Client: The target is an HNH nuclease domain-containing protein from Bacteroidota: MIPETHGSYAGLILHPKWKSKRKEIIERDNHRCIICSSKKGLQVHHRQYHFIYATKKFKVPWDYDNSLLITLCSKCHSRGHSKFKVPSLII

The starting nanobody, numbered sequentially like the target, is: QLQLVESGGGLVQAGGSMRLSCAASRNIINYAMGWHRQAPGKQRELVAKIFDGWIYYADSVKGRFTISRDNTKNTVYLQMNSLKVEDTAVYYCAAKDLRGNRTYWGQGTQVTVSS

This is the structural model for those sequences.
């Protein structure tokens, strides 16, 4: 079992591959929230999670096409998290 | 290559309503879609943006403007109610490509609010 889950990526946010992916997405988004353009508290958000049926584990956070990741400020991220659920797809 | 075509602009009296449309030449699921406006002598400013379940409005238009999207028609709308003279501007549709660092712009549509 992978110790990380999509409910918590805490162990994986320190991984060099996640740091690299996060940097790539933030650079793509001009170091601004794609919703409100704030530069404060930027986080990278997954538009969907992929659950791998064969292994019964979610994909690692860096193994997603760039169009499935977006930069959000902490305010927009918290607002979205409280309003709707990120979909999970079985692959 | 994404093309954006705005329509629906024109002349309207203060207090009136107007609906802008932005038709995209391709599926817009991977684009953050938005409306910007530029009044004469001023910088272009973001008015509203929509992406997935997130919607943003500038403070100057909150409660009066509504952005919406129809993915089956690849079209984004801006419903503008309770229009004020200060809403007079050229309104531009914009699409930010989430696969890269590119923003596509329409040619703009004039909205003129008369008192």
């Amino acid at each position: 079992m992978i110790p990380e889950t999509h409910g918590s990526y805490a162990g994986l946010i320190l991984h060099p591959k996640w740091k690299s992916k996060r940097k790539e997405i933030i650079e793509r988004d001009n170091h601004r929230c794609i919703i409100c353009s704030s530069k404060k508290g930027l986080q990278v958000h997954h538009r969907q999670y992929h659950f791998i049926y064969a292994t019964k584990k979610f994909k690692v956070p860096w193994d997603y096409d760039n169009s499935l990741l977006i930069t959000l400020c902490s305010k927009c991220h918290s607002r979205g998290h409280s309003k709707f659920k990120v979909p999970s797809l079985i692959i | 290559q994404l093309q954006l075509v705005e329509s629906g602009g024109g002349l309207v009296q203060a207090g009136g309503s107007m609906r802008l449309s932005c038709a995209a030449s391709r599926n817009i699921i991977n684009y953050a879609m938005g409306w910007h406006r530029q009044a004469p002598g001023k910088q272009r400013e973001l008015v509203a943006k929509i992406f997935d379940g997130w919607i943003y409005y500038a403070d100057s238009v909150k409660g009066r403007f509504t952005i919406s999207r129809d993915n089956t028609k690849n079209t984004v709308y801006l419903q503008m109610n309770s229009l004020k003279v200060e809403d007079t501007a050229v309104y531009y549709c914009a699409a930010k490509d989430l696969r890269g660092n590119r923003t596509y712009w329409g040619q703009g549509t004039q909205v003129t609010v008369s008192s």

Consultant: None of these binders has been made or assayed, so every structure and outcome here is a prediction.

Client: The first candidate carries I29Q, in the nanobody's CDR1. What happens?

Consultant: It is predicted to be tolerated, and the start remains the running best. Both residues hydrogen-bond to target R47 through their backbone, which probably explains why the side chain matters little.

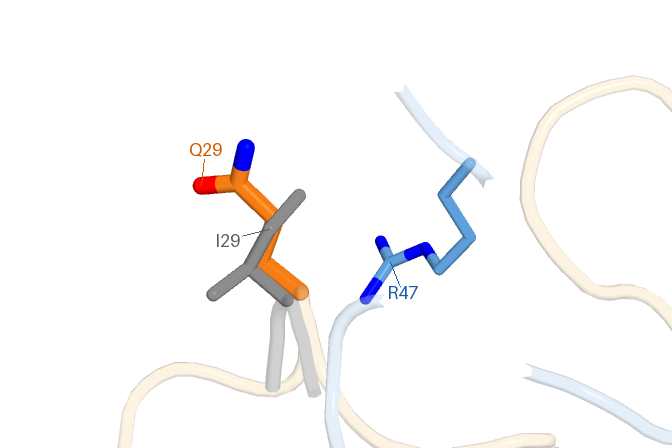
I29Q beside target R47, with the old side chain gray, the new one orange and target residues blue. Only one of the repeated predictions is pictured each time, with dashes for its possible hydrogen bonds; the description keeps to bonds found in a majority of the models.

Client: What about F51Y, in CDR2?

Consultant: Computed binding goes down. Phenylalanine rests against target I34, R47 and I70, whereas tyrosine cannot be placed reliably. Its added hydroxyl may be hard to accommodate on this largely nonpolar patch.

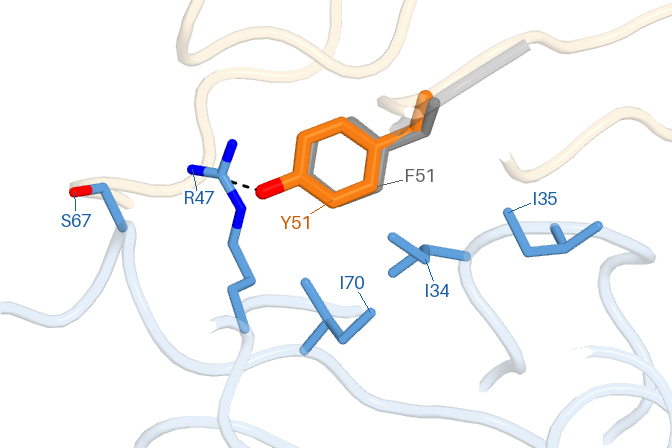
F51Y with target I34, I35, R47, S67 and I70.

Client: And W54K, in the same loop?

Consultant: This replacement is predicted to weaken binding. Tryptophan covers target I35, H45, I70, L72, G80 and F84 and hydrogen-bonds to the backbone of C76. Lysine's placement is uncertain, but a thin, charged chain seems a poor substitute for that broad ring.

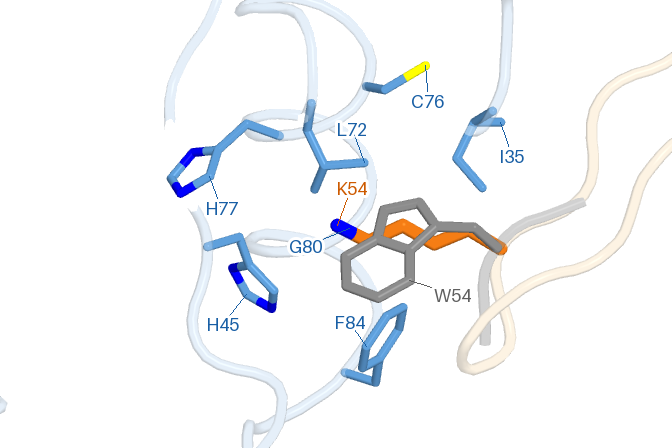
W54K laid onto the earlier design's pose, near target I35, H45, L72, C76 and F84.

Client: How does N101G, in CDR3, fare?

Consultant: Predicted affinity increases, making this the running best. Asparagine lies against target R28 and hydrogen-bonds to target N30; glycine only grazes R28, while binder L98 gains contact with target S67. Removing the side chain may let the loop settle better.

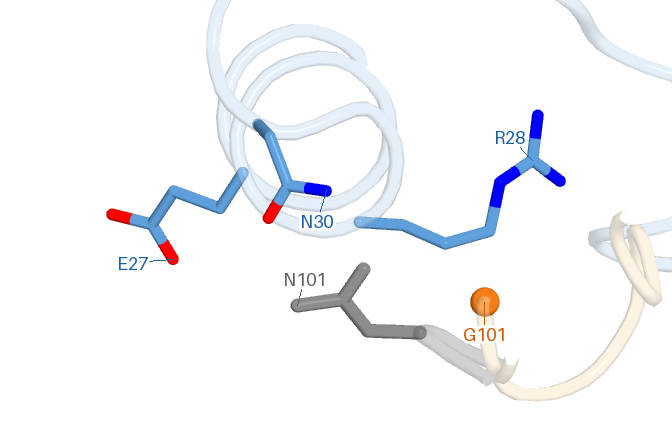
N101G with target E27, R28 and N30.

Client: Next comes I55P with Y56R, both in CDR2.

Consultant: The modelled interface deteriorates sharply. In the running best, binder I55 makes a backbone hydrogen bond to target R79, and binder Y56 leans on target I35 and C36. Neither new residue has a dependable position. Proline could distort the backbone and arginine could suit the nonpolar patch poorly, but their effects cannot be separated.

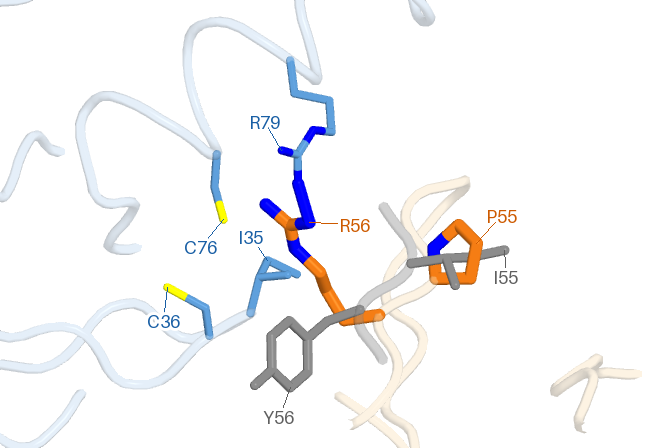
I55P and Y56R with target I35, C36, C76 and R79.

Client: What does Y56M do by itself?

Consultant: It is predicted to be damaging. Methionine touches target I35 and C36 just as tyrosine does, so the contacts don't explain the loss. A flat, rigid ring may simply fit better.

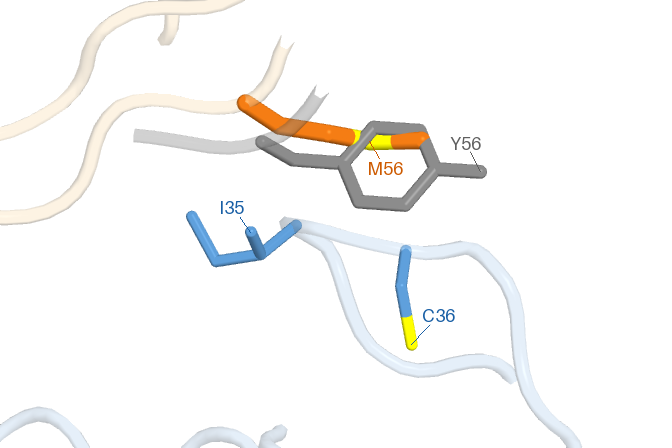
Y56M with target I35 and C36.

Client: And L98E, in CDR3?

Consultant: Predicted affinity decreases greatly. Leucine nestles against target R28, S67 and I70, with a backbone hydrogen bond to R28. Glutamate has no trustworthy placement. Despite the nearby arginine, burying a charge here is probably costly.

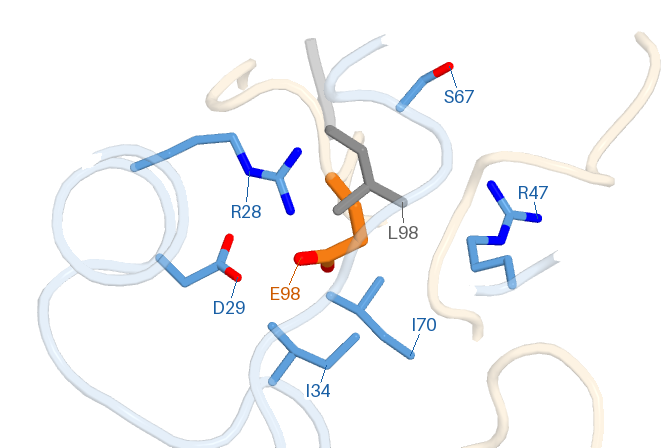
L98E with target R28, D29, R47, S67 and I70.

Client: What about the binder's N30D, in CDR1?

Consultant: Computed binding is essentially unchanged, so asparagine stays. Its hydrogen bond to target R47 becomes a salt bridge, and contact with target S67 persists. The cost of stripping water from the charge may offset the attraction.

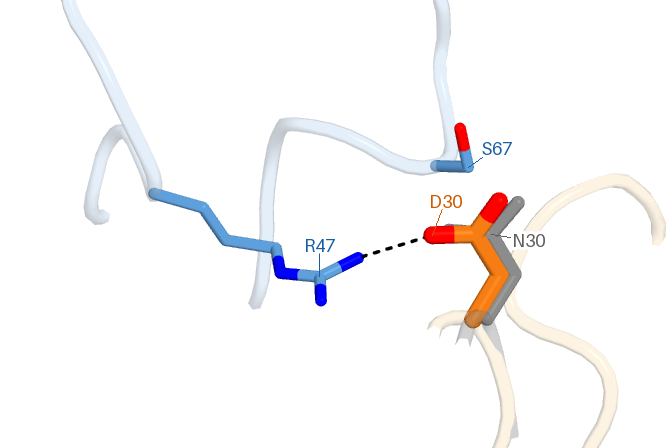
N30D with target R47 and S67.

Client: The next candidate combines L98Y and G100Q, in CDR3.

Consultant: Together they are predicted to weaken binding. Tyrosine keeps contact with target R28 and I70 and hydrogen-bonds to R47 and the S67 backbone, but leucine's backbone bond to R28 is gone. Glutamine finds no lasting partner where glycine brushed R28. Binder K96 and I55 also lose their hydrogen bonds to the target, and binder N30 leaves target S67, suggesting that added bulk shifts the interface.

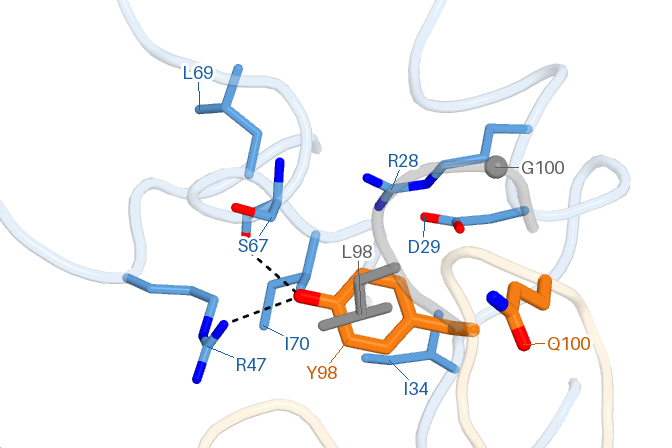
L98Y and G100Q with target R28, R47, S67 and I70.

Client: How about I55L, in CDR2?

Consultant: It is predicted to be tolerated, without displacing the running best. The hydrogen bond to target R79 comes from the backbone, and leucine preserves it.

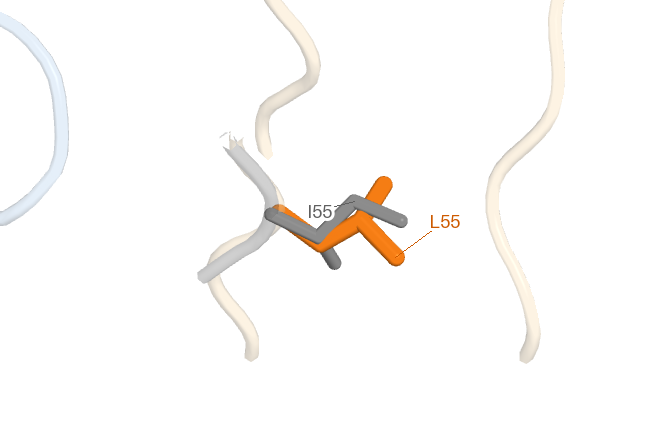
I55L, with no target residue close enough to be drawn.

Client: And K96H with G100N, in CDR3?

Consultant: Computed binding goes up markedly, and both join N101G in the running best. Lysine hydrogen-bonds to the backbone of target R28 and rests on D29; histidine instead hydrogen-bonds to D29. Asparagine, like glycine, only skims target R28, and binder L98 gains contact with target R47. The histidine bond is a plausible contributor, though no candidate isolates either replacement.

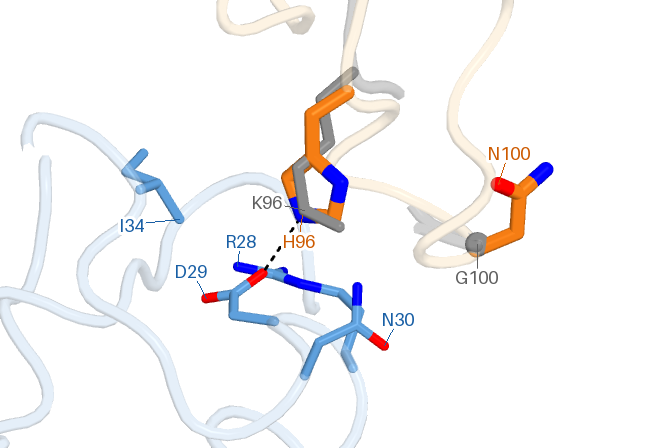
K96H and G100N with target R28, D29, N30 and I34.

Client: What happens with F51L, in CDR2?

Consultant: The modelled interface improves, so this becomes the running best. Leucine keeps phenylalanine's contacts with target I34, R47 and I70. Binder framework residue L46 now reaches target C36, and binder H96 meets target I34, although binder W54 loses its hydrogen bond to target C76. A smaller nonpolar residue may let the surfaces sit closer.

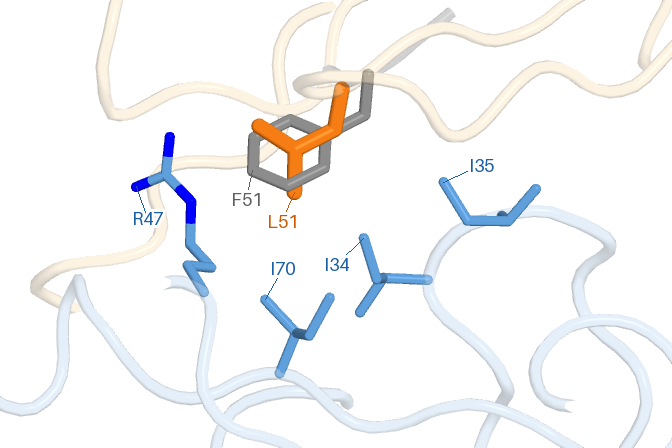
F51L with target I34, I35, R47 and I70.

Client: And W54F, further along that loop?

Consultant: Predicted affinity holds about level, and tryptophan stays. Phenylalanine retains target I35, L72, G80 and F84 and adds H45, while giving up I70, C76 and H77. Binder L46 also slips off target C36. A smaller aromatic ring apparently covers enough of this surface.

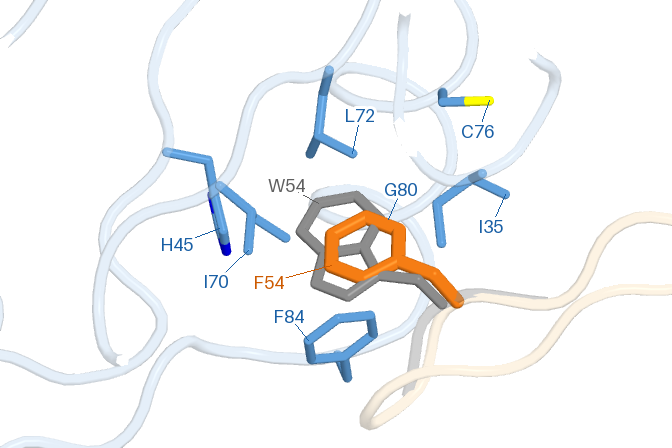
W54F with target I35, H45, L72, G80 and F84.

Client: What about D52W with W54Y, also in CDR2?

Consultant: The pair is predicted to be damaging. Aspartate's salt bridge with target R47 gives way to tryptophan lying against R47, L68 and I70, while tyrosine keeps most of the contacts at binder position 54. Some packing is gained elsewhere, but binder I29 and N30 both lose their hydrogen bonds to target R47. Depriving that arginine of polar partners may be the cost, though neither replacement can be blamed alone.

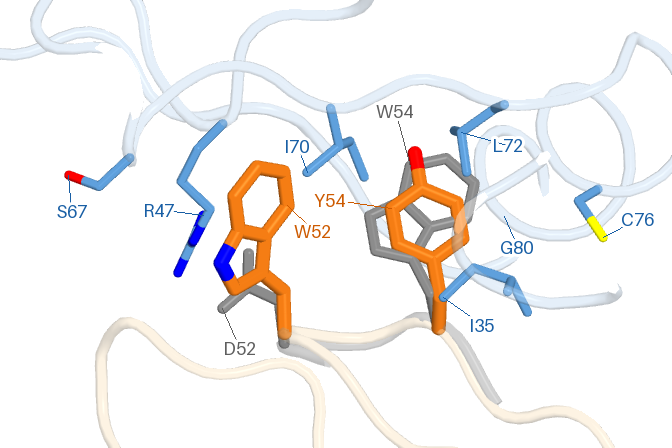
D52W and W54Y with target I35, R47, I70 and L72.

Client: How does G53N, between those positions, fare?

Consultant: Computed binding stays much the same, and glycine is kept. Asparagine makes fuller contact with target F84, which glycine scarcely reaches, but binder H96 loses its contact with target I34. The two changes may cancel.

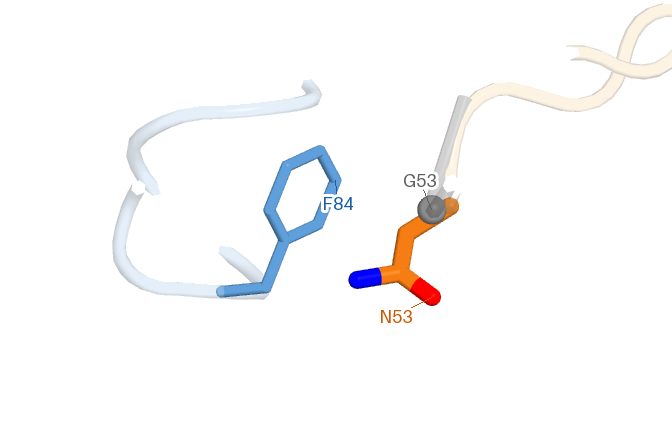
G53N with target F84.

Client: And D52Q alone?

Consultant: It is predicted to be tolerated, leaving the running best as it is. Glutamine trades the salt bridge for hydrogen bonds to the side chain and backbone of target R47, and lies against R47 and F84. A polar partner seems sufficient here, even without a charge.

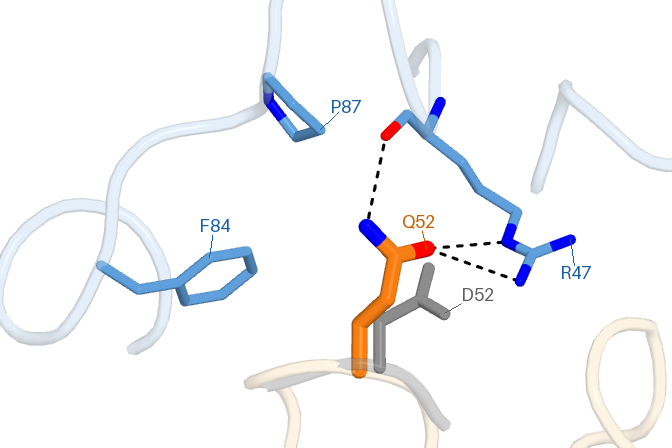
D52Q with target R47, F84 and P87.

Client: What about G53R in CDR2 with G101E in CDR3?

Consultant: Computed binding goes down steeply. Arginine settles on target F84 and glutamate on target R28, where the glycines make only glancing contact. However, binder H96 loses its hydrogen bond to target D29, and binder L46 and K49 lose packing against target C36 and I34, respectively. The larger side chains may displace the loops, but their individual shares are unknown.

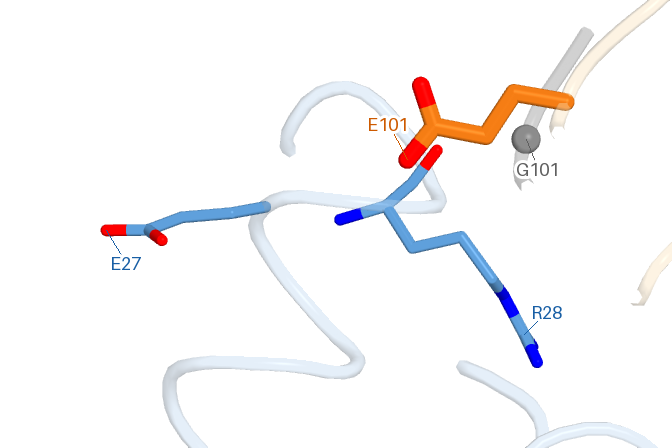
G101E with target E27 and R28.

Client: Which candidate is best overall?

Consultant: The one carrying F51L, K96H, G100N and N101G. Its predicted binding is far better than the start's, and its interface is modelled with confidence: QLQLVESGGGLVQAGGSMRLSCAASRNIINYAMGWHRQAPGKQRELVAKILDGWIYYADSVKGRFTISRDNTKNTVYLQMNSLKVEDTAVYYCAAHDLRNGRTYWGQGTQVTVSS

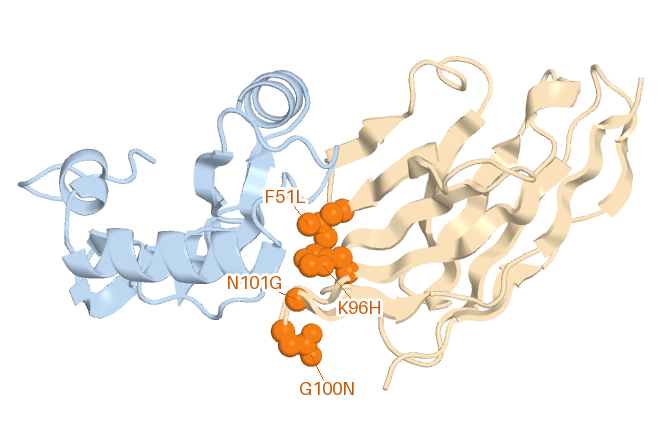
The whole final complex, with the target pale blue, the binder pale orange and side chains that differ from the start as orange spheres.

Client: So what does this target want from a binder?

Consultant: The predictions favor a nonpolar core built from binder positions 51, 54, 56 and 98. Leucines at 51 and 98 cover the target around I34, R47 and I70. Tryptophan or phenylalanine at 54 spans the broad surface around target L72 and F84, and tyrosine is preferred to methionine at 56, against target I35 and C36.

Around that core, they favor polar partners for target R47: the backbone of binder 29, asparagine or aspartate at 30, and aspartate or glutamine at 52. In CDR3, they prefer glycine at 101 and histidine at 96 facing target D29, the latter assessed only alongside asparagine at 100. Binder positions 29 and 55 bond through their backbone and allow some variation.

They argue against tyrosine at binder position 51, lysine at 54 and glutamate at 98, and against the pairs I55P with Y56R, L98Y with G100Q, D52W with W54Y, and G53R with G101E. In these models, extra bulk is a poor trade when it costs existing hydrogen bonds.